Interviewer: The target is a bacterial 4Fe-4S Mo/W bis-MGD-type domain-containing protein, and the binder is a nanobody.

Target sequence: MEKRDLTCIGCPLGCQITVTMENGEVTDVKGNTCPRGDKYAREEVTNPTRVVTSIVKVEGGNLAAVSVKTKDVIPKGKIFDILDEIKPVVVKAPVKIGDVIVPNVAGTGVDVIATKNIQAV

Starting design: QVQLVESGGGLVQAGDSLRLSCAASGRYEYFILEGWFRQAPGKERERVASIDVDNGRTDYADSVKGRFTISRDNAKRTLYLQMNTLKPEDTAVYYCAAVNENILLYWGQGTQVTVSS

A model of the two together, with the target as the first chain:
Amino acid sequence: MEKRDLTCIGCPLGCQITVTMENGEVTDVKGNTCPRGDKYAREEVTNPTRVVTSIVKVEGGNLAAVSVKTKDVIPKGKIFDILDEIKPVVVKAPVKIGDVIVPNVAGTGVDVIATKNIQAV
Amino acid sequence: QVQLVESGGGLVQAGDSLRLSCAASGRYEYFILEGWFRQAPGKERERVASIDVDNGRTDYADSVKGRFTISRDNAKRTLYLQMNTLKPEDTAVYYCAAVNENILLYWGQGTQVTVSS
């Protein structure tokens, strides 16, 4: 039997949650005040994933930067590697929503895509 | 906002050990992932080690595996890097870094580690 203490990031309350595990399985979740906290805690101890958002510099656009995100969830432990891979990237306008900015980011099999249109100037 | 402050750097001989510390000060911030990076002169900053704040899983750069250990004291909210069997190629400025629940990245100012032959 193993216990893990977490702070919920699913809502502004920041509930303190205790997760009890046996043989790698979640057996109990306590301290959450909403269903979102229970779901977060179960996923966090077994298979933590995140969507990463960031900004990429744009040359020749009506804006100097474009927002980007991973197309799908990625392993939480890869966040630093993903941010490092995005940081030096510069794209040329125009940029369209859904354009692949970094393919297969950090070897995750997930692309980083643009979330905003940028017109060329 | 929150500030990350590194300490424990210095000049040592090859084969020695050092322990780096990183303390958070200012407004309370819940971090989900913490890590150590380093930058040697003329080189790009590289990730050395990371730790998942919630489940304790660690990851290491190949160049430091078996020699460095990342750990965390939850009560003190302090991140550590134990560096054993130091080599001249470990010479760099070491930075702690942390990511909060909104994927906002925080950096420390860095601490110099110099390993002489």
């Amino acid at each position: 039997m193993e216990k893990r203490d977490l702070t919920c990031i699913g809502c502004p309350l920041g509930c303190q949650i205790t997760v009890t595990m046996e043989n790698g399985e979640v057996t109990d979740v306590k301290g959450n005040t909403c269903p979102r906290g229970d779901k977060y805690a179960r996923e966090e101890v077994t298979n933590p994933t995140r969507v990463v958002t960031s900004i990429v510099k744009v040359e020749g656009g009506n804006l100097a930067a474009v927002s980007v995100k991973t197309k799908d969830v990625i392993p939480k432990g890869k966040i630093f590697d993903i941010l490092d891979e995005i940081k030096p990237v510069v794209v040329k306008a125009p940029v369209k929503i859904g354009d692949v900015i970094v393919p297969n980011v950090a070897g995750t099999g997930v692309d980083v895509i643009a979330t905003k249109n940028i017109q060329a100037v | 906002q929150v500030q990350l402050v590194e300490s424990g750097g210095g000049l040592v001989q090859a084969g020695d050990s050092l322990r780096l510390s990183c303390a958070a000060s200012g407004r309370y911030e819940y971090f989900i992932l913490e890590g150590w990076f380093r930058q040697a002169p003329g080189k790009e900053r590289e990730r050395v080690a990371s730790i998942d704040v919630d489940n304790g899983r660690t990851d290491y750069a190949d160049s430091v595996k078996g020699r460095f250990t990342i750990s965390r004291d939850n009560a003190k909210r302090t991140l550590y890097l134990q560096m054993n069997t130091l080599k001249p190629e470990d010479t760099a400025v070491y930075y702690c870094a942390a990511v909060n629940e909104n994927i906002l990245l925080y950096w420390g100012q860095g601490t110099q580690v110099t390993v002489s032959s």

How does the starting design sit?

Designer: Every structure and outcome here is a computed prediction, untested by experiment. Numbering runs sequentially along each chain, without an antibody scheme. The binder's Leu33, Phe37, Arg47, Ser50, Ala97, Val99 and Leu105 gather around Phe80, on a target helix. In CDR2, Asp52 and Asp54 form salt bridges with target Lys76, while Ile103 in CDR3 rests against target Arg50, Val52 and Ile79.

Interviewer: Take alanine 97 to tyrosine, in CDR3, where the alanine touches target Phe80. Would you keep it or drop it?

Designer: Drop it; predicted binding suffers badly. No reliable pose emerges, which suggests there is too little room for a large ring here.

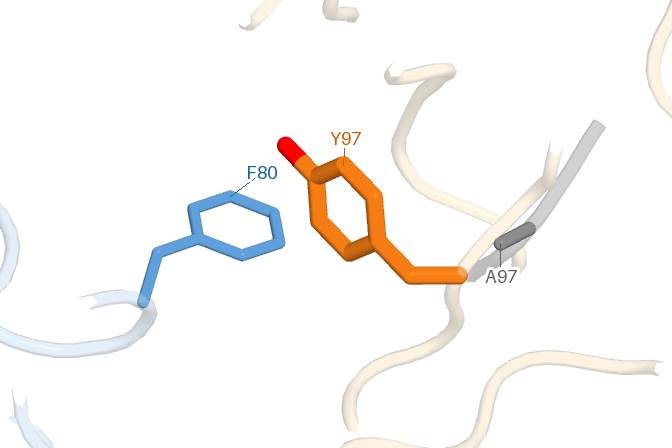
Alanine 97 to tyrosine, with the old side chain gray, the new one orange and target Phe80 blue. These views use one predicted model apiece and draw its polar contacts as dashes; the discussion ignores those that don't recur across predictions.

Interviewer: Valine 99 to alanine trims a CDR3 residue lying against target Ile79 and Phe80. Is binding up, down or flat?

Designer: Flat, in the prediction. The alanine only grazes Phe80, and binder Ala97 loses its contact with that ring, so those contacts seem dispensable. The starting design remains the incumbent, our best so far.

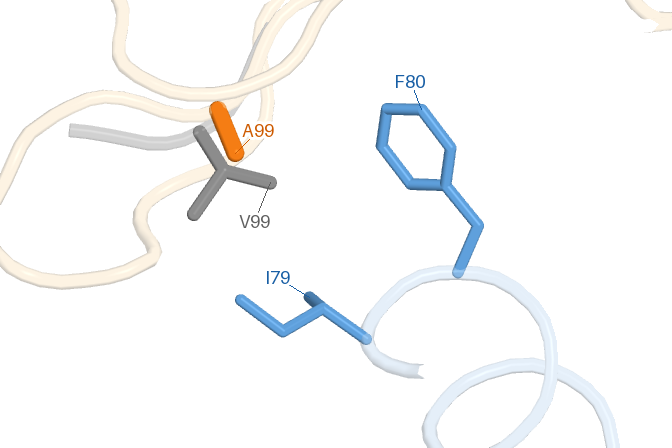
Valine 99 to alanine, beside target Ile79 and Phe80.

Interviewer: Binder Asp54 pairs with target Lys76 and touches Leu6 and the similarly charged Glu44. Does aspartate 54 to glutamate reduce affinity?

Designer: No, modelled affinity seems steady, and the incumbent stays. The glutamate adds a salt bridge to target Arg50 and a backbone hydrogen bond to Arg4, but loses the packing and remains near Glu44. Those changes may cancel.

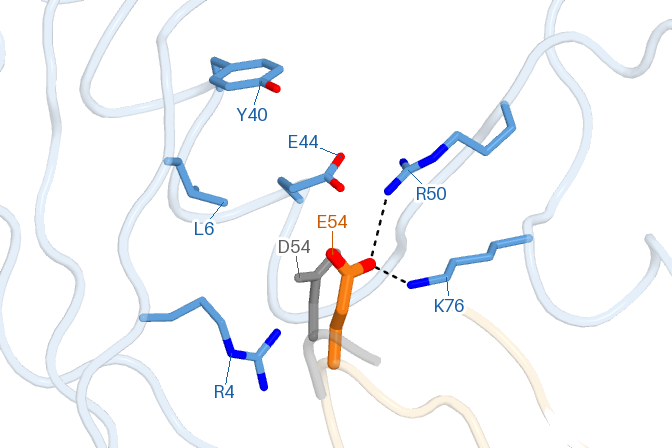
Aspartate 54 to glutamate, among target Arg4, Leu6, Glu44, Arg50 and Lys76.

Interviewer: One design combines leucine 33 to phenylalanine, glycine 35 to alanine and aspartate 52 to glutamine. In CDR1, the leucine touches target Ile79 and Phe80 and the glycine grazes Phe80; the aspartate pairs with Lys76. Harmful or helpful?

Designer: Very harmful, by prediction, with no trustworthy pose. Crowding around Phe80 or losing the salt bridge could be responsible, but the swaps can't be separated.

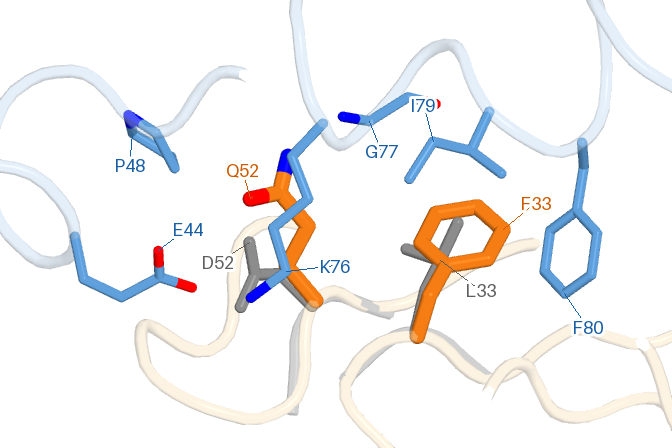
Leucine 33 to phenylalanine and aspartate 52 to glutamine, laid onto the earlier pose near target Lys76, Ile79 and Phe80.

Interviewer: Leucine 104 to arginine changes a CDR3 residue with no lasting target contact. Keep or drop?

Designer: Keep it; predicted binding improves, making this the incumbent. The arginine has no regular partner on the target either, so contacts don't explain the gain.

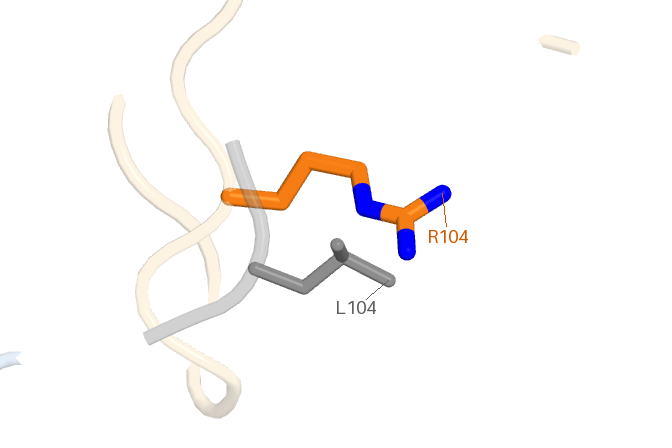
Leucine 104 to arginine, with no target residue near enough to draw.

Interviewer: Consider leucine 33 to alanine, glutamate 34 to serine and leucine 105 to isoleucine. Both leucines lean on target Phe80, Leu105 also reaches target Leu83, and the glutamate brushes Phe80. Up, down or flat?

Designer: Computed binding is far down, and the binder has no dependable placement. Reshaping two greasy contacts at once may undo the pocket around Phe80, though no single swap can be blamed.

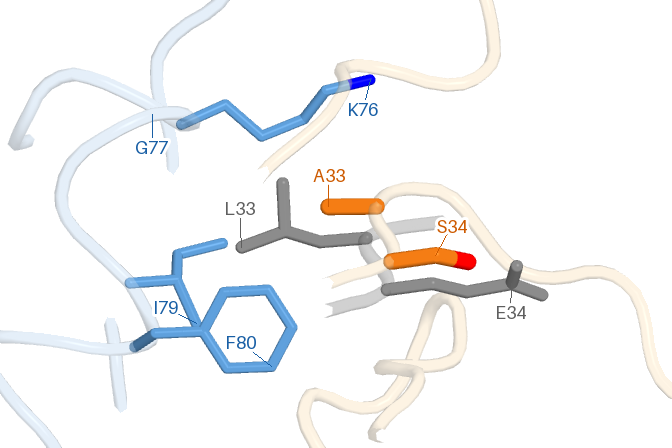
Leucine 33 to alanine and glutamate 34 to serine, near target Ile79 and Phe80.

Interviewer: Binder Gly35 skims target Phe80, and Ile103 lies against target Arg50, Val52 and Ile79. Does glycine 35 to leucine with isoleucine 103 to leucine reduce affinity?

Designer: Yes, predicted affinity falls sharply. Leu35 meets Phe80 and Leu103 moves to target Leu83. Binder Leu33 and Arg47 leave Phe80 for target Gly77, and Ile32 loses its backbone hydrogen bond to target Lys76. Bulk at 35 may be displacing its neighbours.

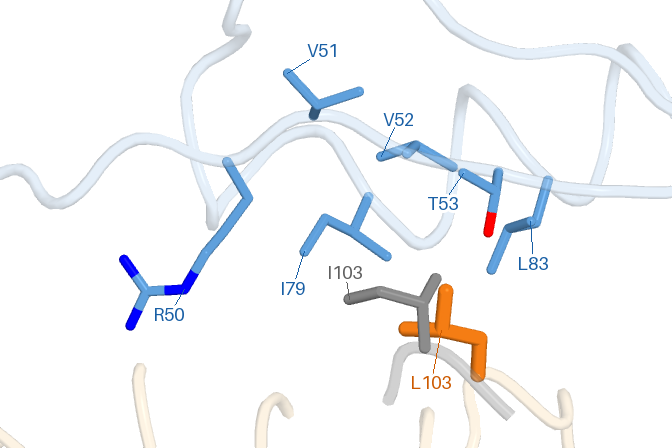
Isoleucine 103 to leucine, with target Arg50, Val52, Ile79 and Leu83.

Interviewer: What about tyrosine 30 to lysine with aspartate 52 to valine? In the incumbent, that CDR1 tyrosine has no stable contact, while the aspartate touches and pairs with target Lys76. Harmful or helpful?

Designer: Helpful, the prediction says, and both swaps carry forward. Lys30 makes no lasting contact, and the valine rests on Lys76 without a salt bridge. Binder Ile32 leaves Lys76 and joins Leu33 on target Ile79, while Asp54 gains target Pro48. Valine may suit the hydrocarbon stem of Lys76, although either swap could deserve the credit.

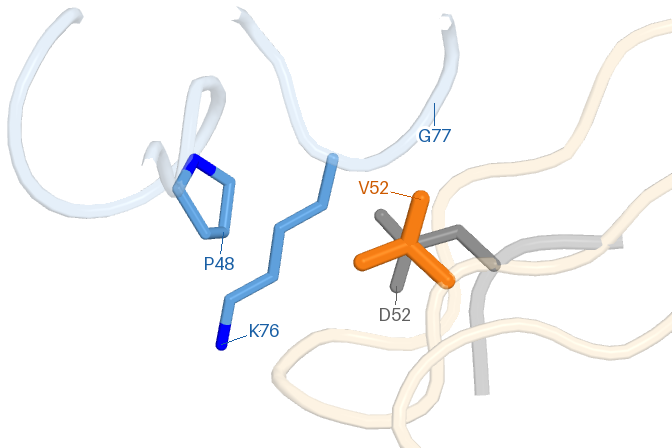
Aspartate 52 to valine, near target Pro48, Lys76 and Gly77.

Interviewer: Leucine 33 to serine puts a small polar group where the leucine covers target Ile79 and Phe80. Would you keep it?

Designer: Drop it; modelled binding suffers. The serine still touches Phe80 and hydrogen-bonds to the backbone of target Lys76, but loses Ile79. The bond apparently can't replace the nonpolar packing.

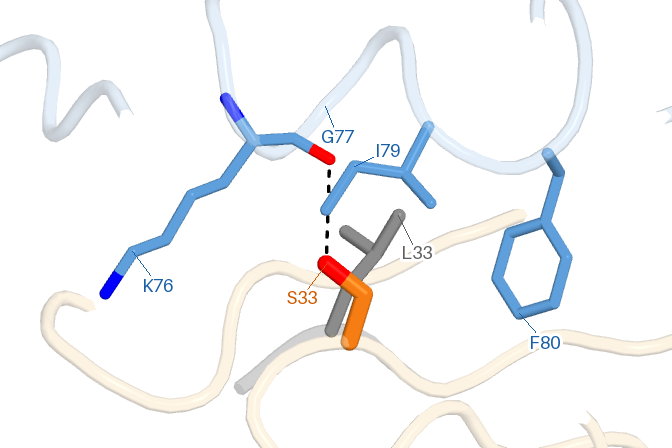
Leucine 33 to serine, with target Lys76, Gly77, Ile79 and Phe80.

Interviewer: Now glycine 35 to valine with glycine 56 to asparagine. The first glycine just reaches target Phe80; the second, in CDR2, has no regular contact. Up, down or flat?

Designer: Far down, as predicted binding goes. Val35 presses on Phe80, binder Leu33 loses target Ile79, and Asn56 finds no partner. Crowding at 35 is plausible, though the other swap may contribute.

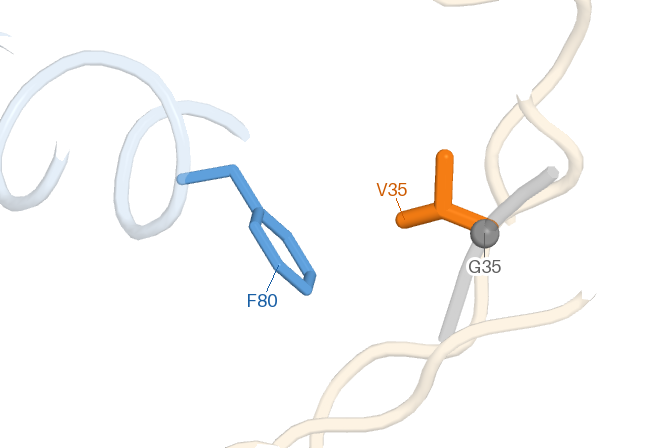
Glycine 35 to valine, beside target Phe80.

Interviewer: Another design has serine 50 to isoleucine, arginine 57 to tyrosine and valine 99 to isoleucine. In CDR2, the serine touches target Phe80 and the arginine grazes Thr46; the valine meets Ile79 and Phe80. Does this reduce affinity?

Designer: No, computed affinity seems steady, so the incumbent stands. Ile50 adds target Gly77, Ile99 keeps the same partners, and Tyr57 has no consistent one. Binder Val52 gains target Pro48 while Ile32 loses target Ile79, perhaps an even trade.

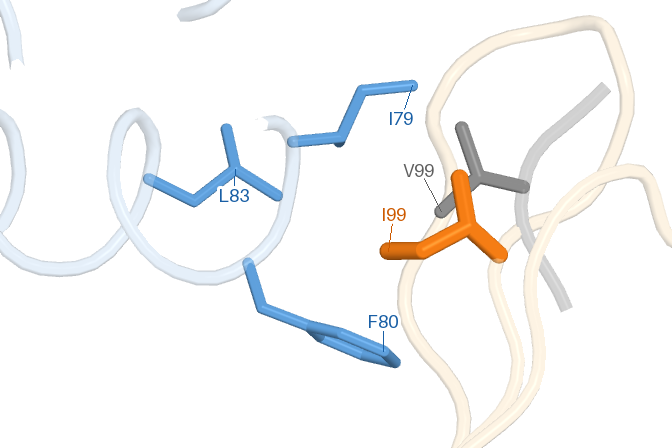
Valine 99 to isoleucine, with target Ile79, Phe80 and Leu83.

Interviewer: The binder's Val52 rests on target Lys76. Is valine 52 to glutamine harmful or helpful?

Designer: Severely harmful, in the prediction. The glutamine touches target Lys76 and Gly77, but the binder shifts: its Asp54 stops packing against Pro48 and Lys76, and its Ile32 trades Ile79 for Lys76. A longer side chain seems to fit poorly here.

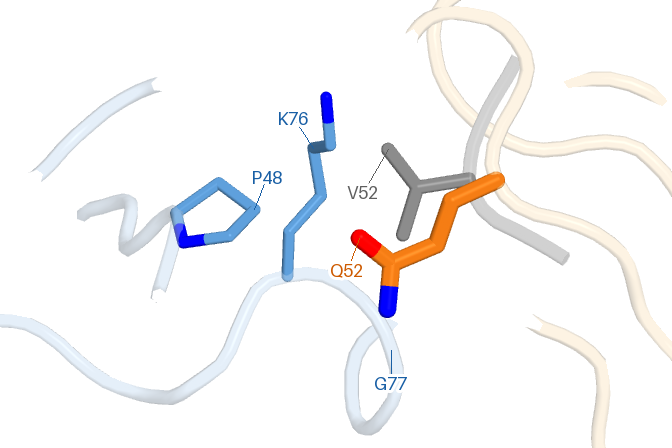
Valine 52 to glutamine, near target Pro48, Lys76 and Gly77.

Interviewer: Glycine 56 to proline stiffens a CDR2 position with no persistent target contact. Keep or drop?

Designer: Drop it; binding is expected to suffer. The proline reaches target Met21 and Val45, but binder Asp54 loses its packing on Pro48 and Lys76, and Ile32 comes off target Ile79. Proline's restricted backbone may bend the loop away from more useful contacts.

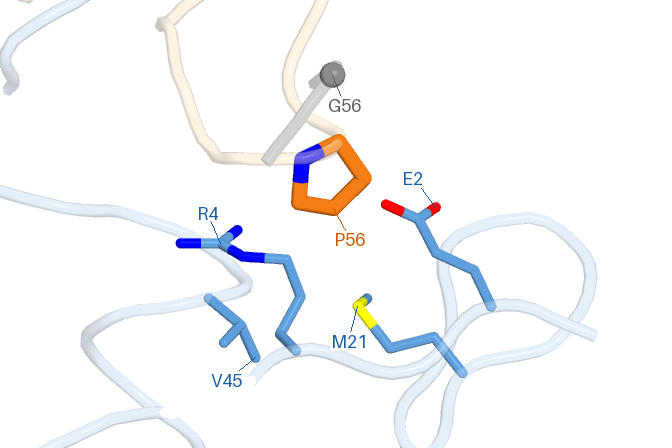
Glycine 56 to proline, with target Glu2, Arg4, Met21 and Val45.

Interviewer: Take isoleucine 32 to leucine with isoleucine 103 to aspartate. Ile32 touches target Ile79, and Ile103 now spans target Arg50, Val52, Ile79 and Leu83. Up, down or flat?

Designer: Modelled binding is steeply down. Leu32 moves to Arg50. Asp103 forms a salt bridge with Arg50 and hydrogen bonds with target Thr53, but leaves Ile79 and Leu83, and binder Asp54 loses packing too. Partly burying a charge may cost more than those bonds repay, though neither swap is isolated.

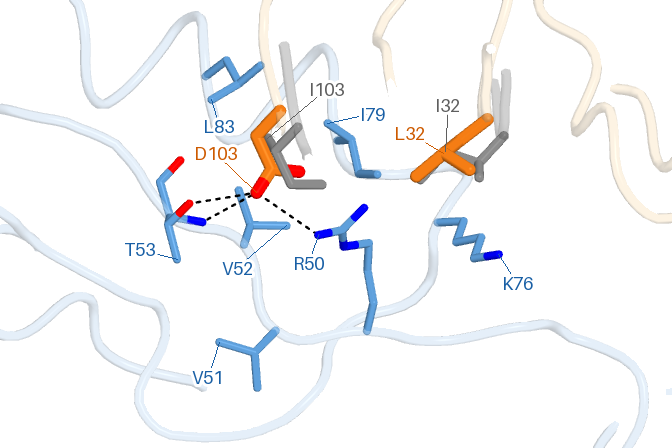
Isoleucine 103 to aspartate and isoleucine 32 to leucine, among target Arg50, Val52, Thr53 and Ile79.

Interviewer: Consider glutamate 34 to valine, glycine 56 to glutamate and isoleucine 103 to threonine. Glu34 brushes target Phe80, Gly56 has no regular partner, and Ile103 covers target Arg50, Val52, Ile79 and Leu83. Does this reduce affinity?

Designer: No, predicted affinity increases, and this becomes the incumbent. Thr103 keeps Arg50 and Val52 and hydrogen-bonds to the backbone and side chain of Thr53, on a target strand. Val34 only skims Phe80, and Glu56 grazes target Asn23 and Gly24. Threonine may satisfy the strand without burying a charge, but the gain belongs to the three swaps together.

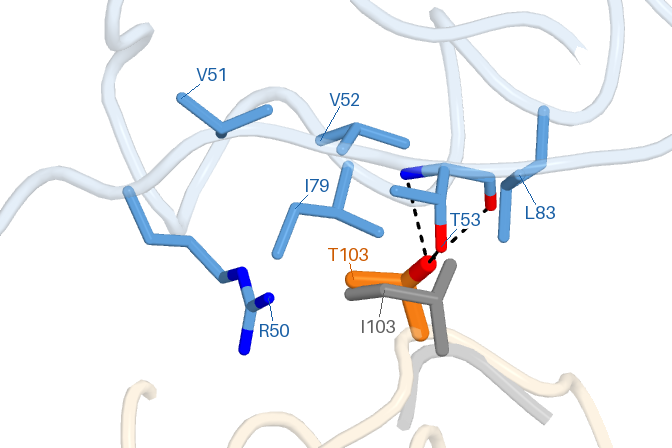
Isoleucine 103 to threonine, with target Arg50, Val52 and Thr53.

Interviewer: What about valine 52 to leucine, asparagine 55 to glutamine and asparagine 102 to tyrosine? The valine touches target Lys76. Asn55 touches target Pro48 and hydrogen-bonds to the backbone of Val45, while Asn102 uses its own backbone to bond to target Thr53. Harmful or helpful?

Designer: Harmful, as computed. Leu52 keeps Lys76. Gln55 keeps Pro48 but exchanges the Val45 bond for one to target Arg4, and Tyr102 scarcely reaches Thr53. Binder Asp54 loses its packing and salt bridge. The lost polar links may explain the decline, whichever swap is responsible.

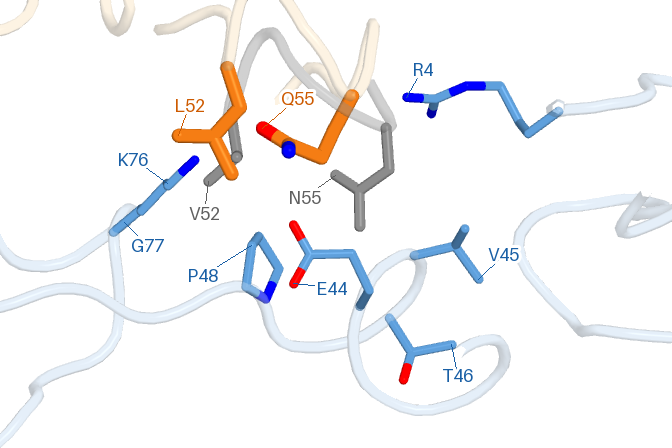
Asparagine 55 to glutamine and valine 52 to leucine, near target Arg4, Val45, Pro48 and Lys76.

Interviewer: Valine 99 to tryptophan enlarges a side chain resting on target Ile79 and Phe80. Keep or drop?

Designer: Drop it; predicted binding suffers greatly, and no convincing pose appears. Alanine is tolerated here, as is isoleucine alongside other swaps, so tryptophan probably exceeds the available space.

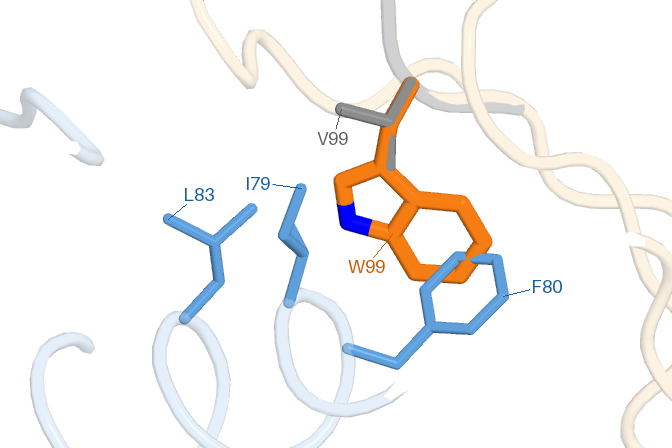
Valine 99 to tryptophan, laid onto the earlier pose with target Ile79, Phe80 and Leu83.

Interviewer: Glycine 35 to phenylalanine adds a ring where the binder lightly touches target Phe80. Up, down or flat?

Designer: Computed binding is far down, without a reliable pose. This swap stands alone, strengthening the inference that glycine leaves room for the target's ring.

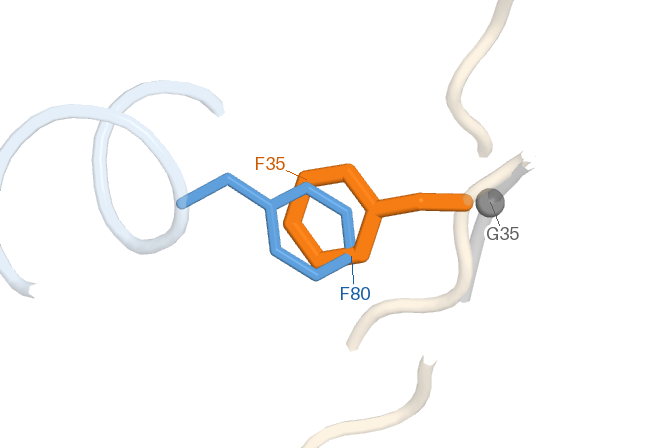
Glycine 35 to phenylalanine, laid onto the earlier pose beside target Phe80.

Interviewer: Which design comes out best overall?

Designer: The incumbent, predicted to bind far better than the start. It carries tyrosine 30 to lysine, glutamate 34 to valine, aspartate 52 to valine, glycine 56 to glutamate, isoleucine 103 to threonine and leucine 104 to arginine.

Final design: QVQLVESGGGLVQAGDSLRLSCAASGRYEKFILVGWFRQAPGKERERVASIVVDNERTDYADSVKGRFTISRDNAKRTLYLQMNTLKPEDTAVYYCAAVNENTRLYWGQGTQVTVSS

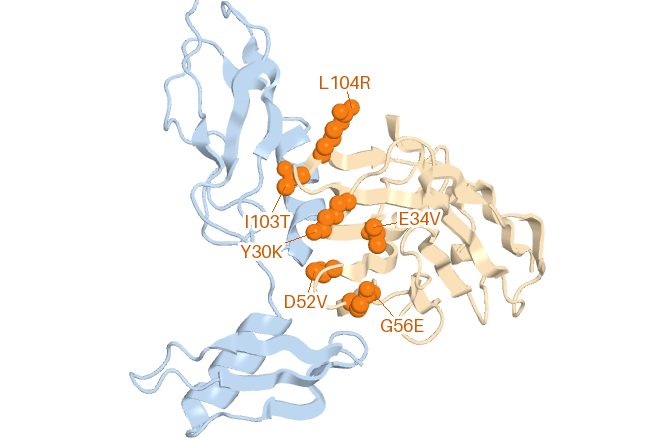
The whole final complex, with the target pale blue, the binder pale orange and side chains that differ from the start as orange spheres.

Interviewer: What does this target want from a binder?

Designer: The predictions favor a mostly nonpolar pocket for target Phe80, lined by binder Leu33, Phe37, Ser50, Ala97, Val99 and Leu105, with Gly35 leaving space. In CDR2, they favor a compact valine at 52 against target Lys76, Asp54 supplying the salt bridge, and Asn55 bonding to the target backbone. In CDR3, the favored design meets target Thr53 through the backbone of Asn102 and a small, neutral hydroxyl at 103. Arginine at 104 also helps, for reasons the contacts don't show.

They disfavor large rings at binder positions 35, 97 and 99, serine at 33, glutamine at 52 and proline at 56. Every design that replaces Gly35 fares far worse, as do the combinations with leucine or aspartate at 103. New contacts seem to count for little when they disturb the fit around target Phe80 and Lys76.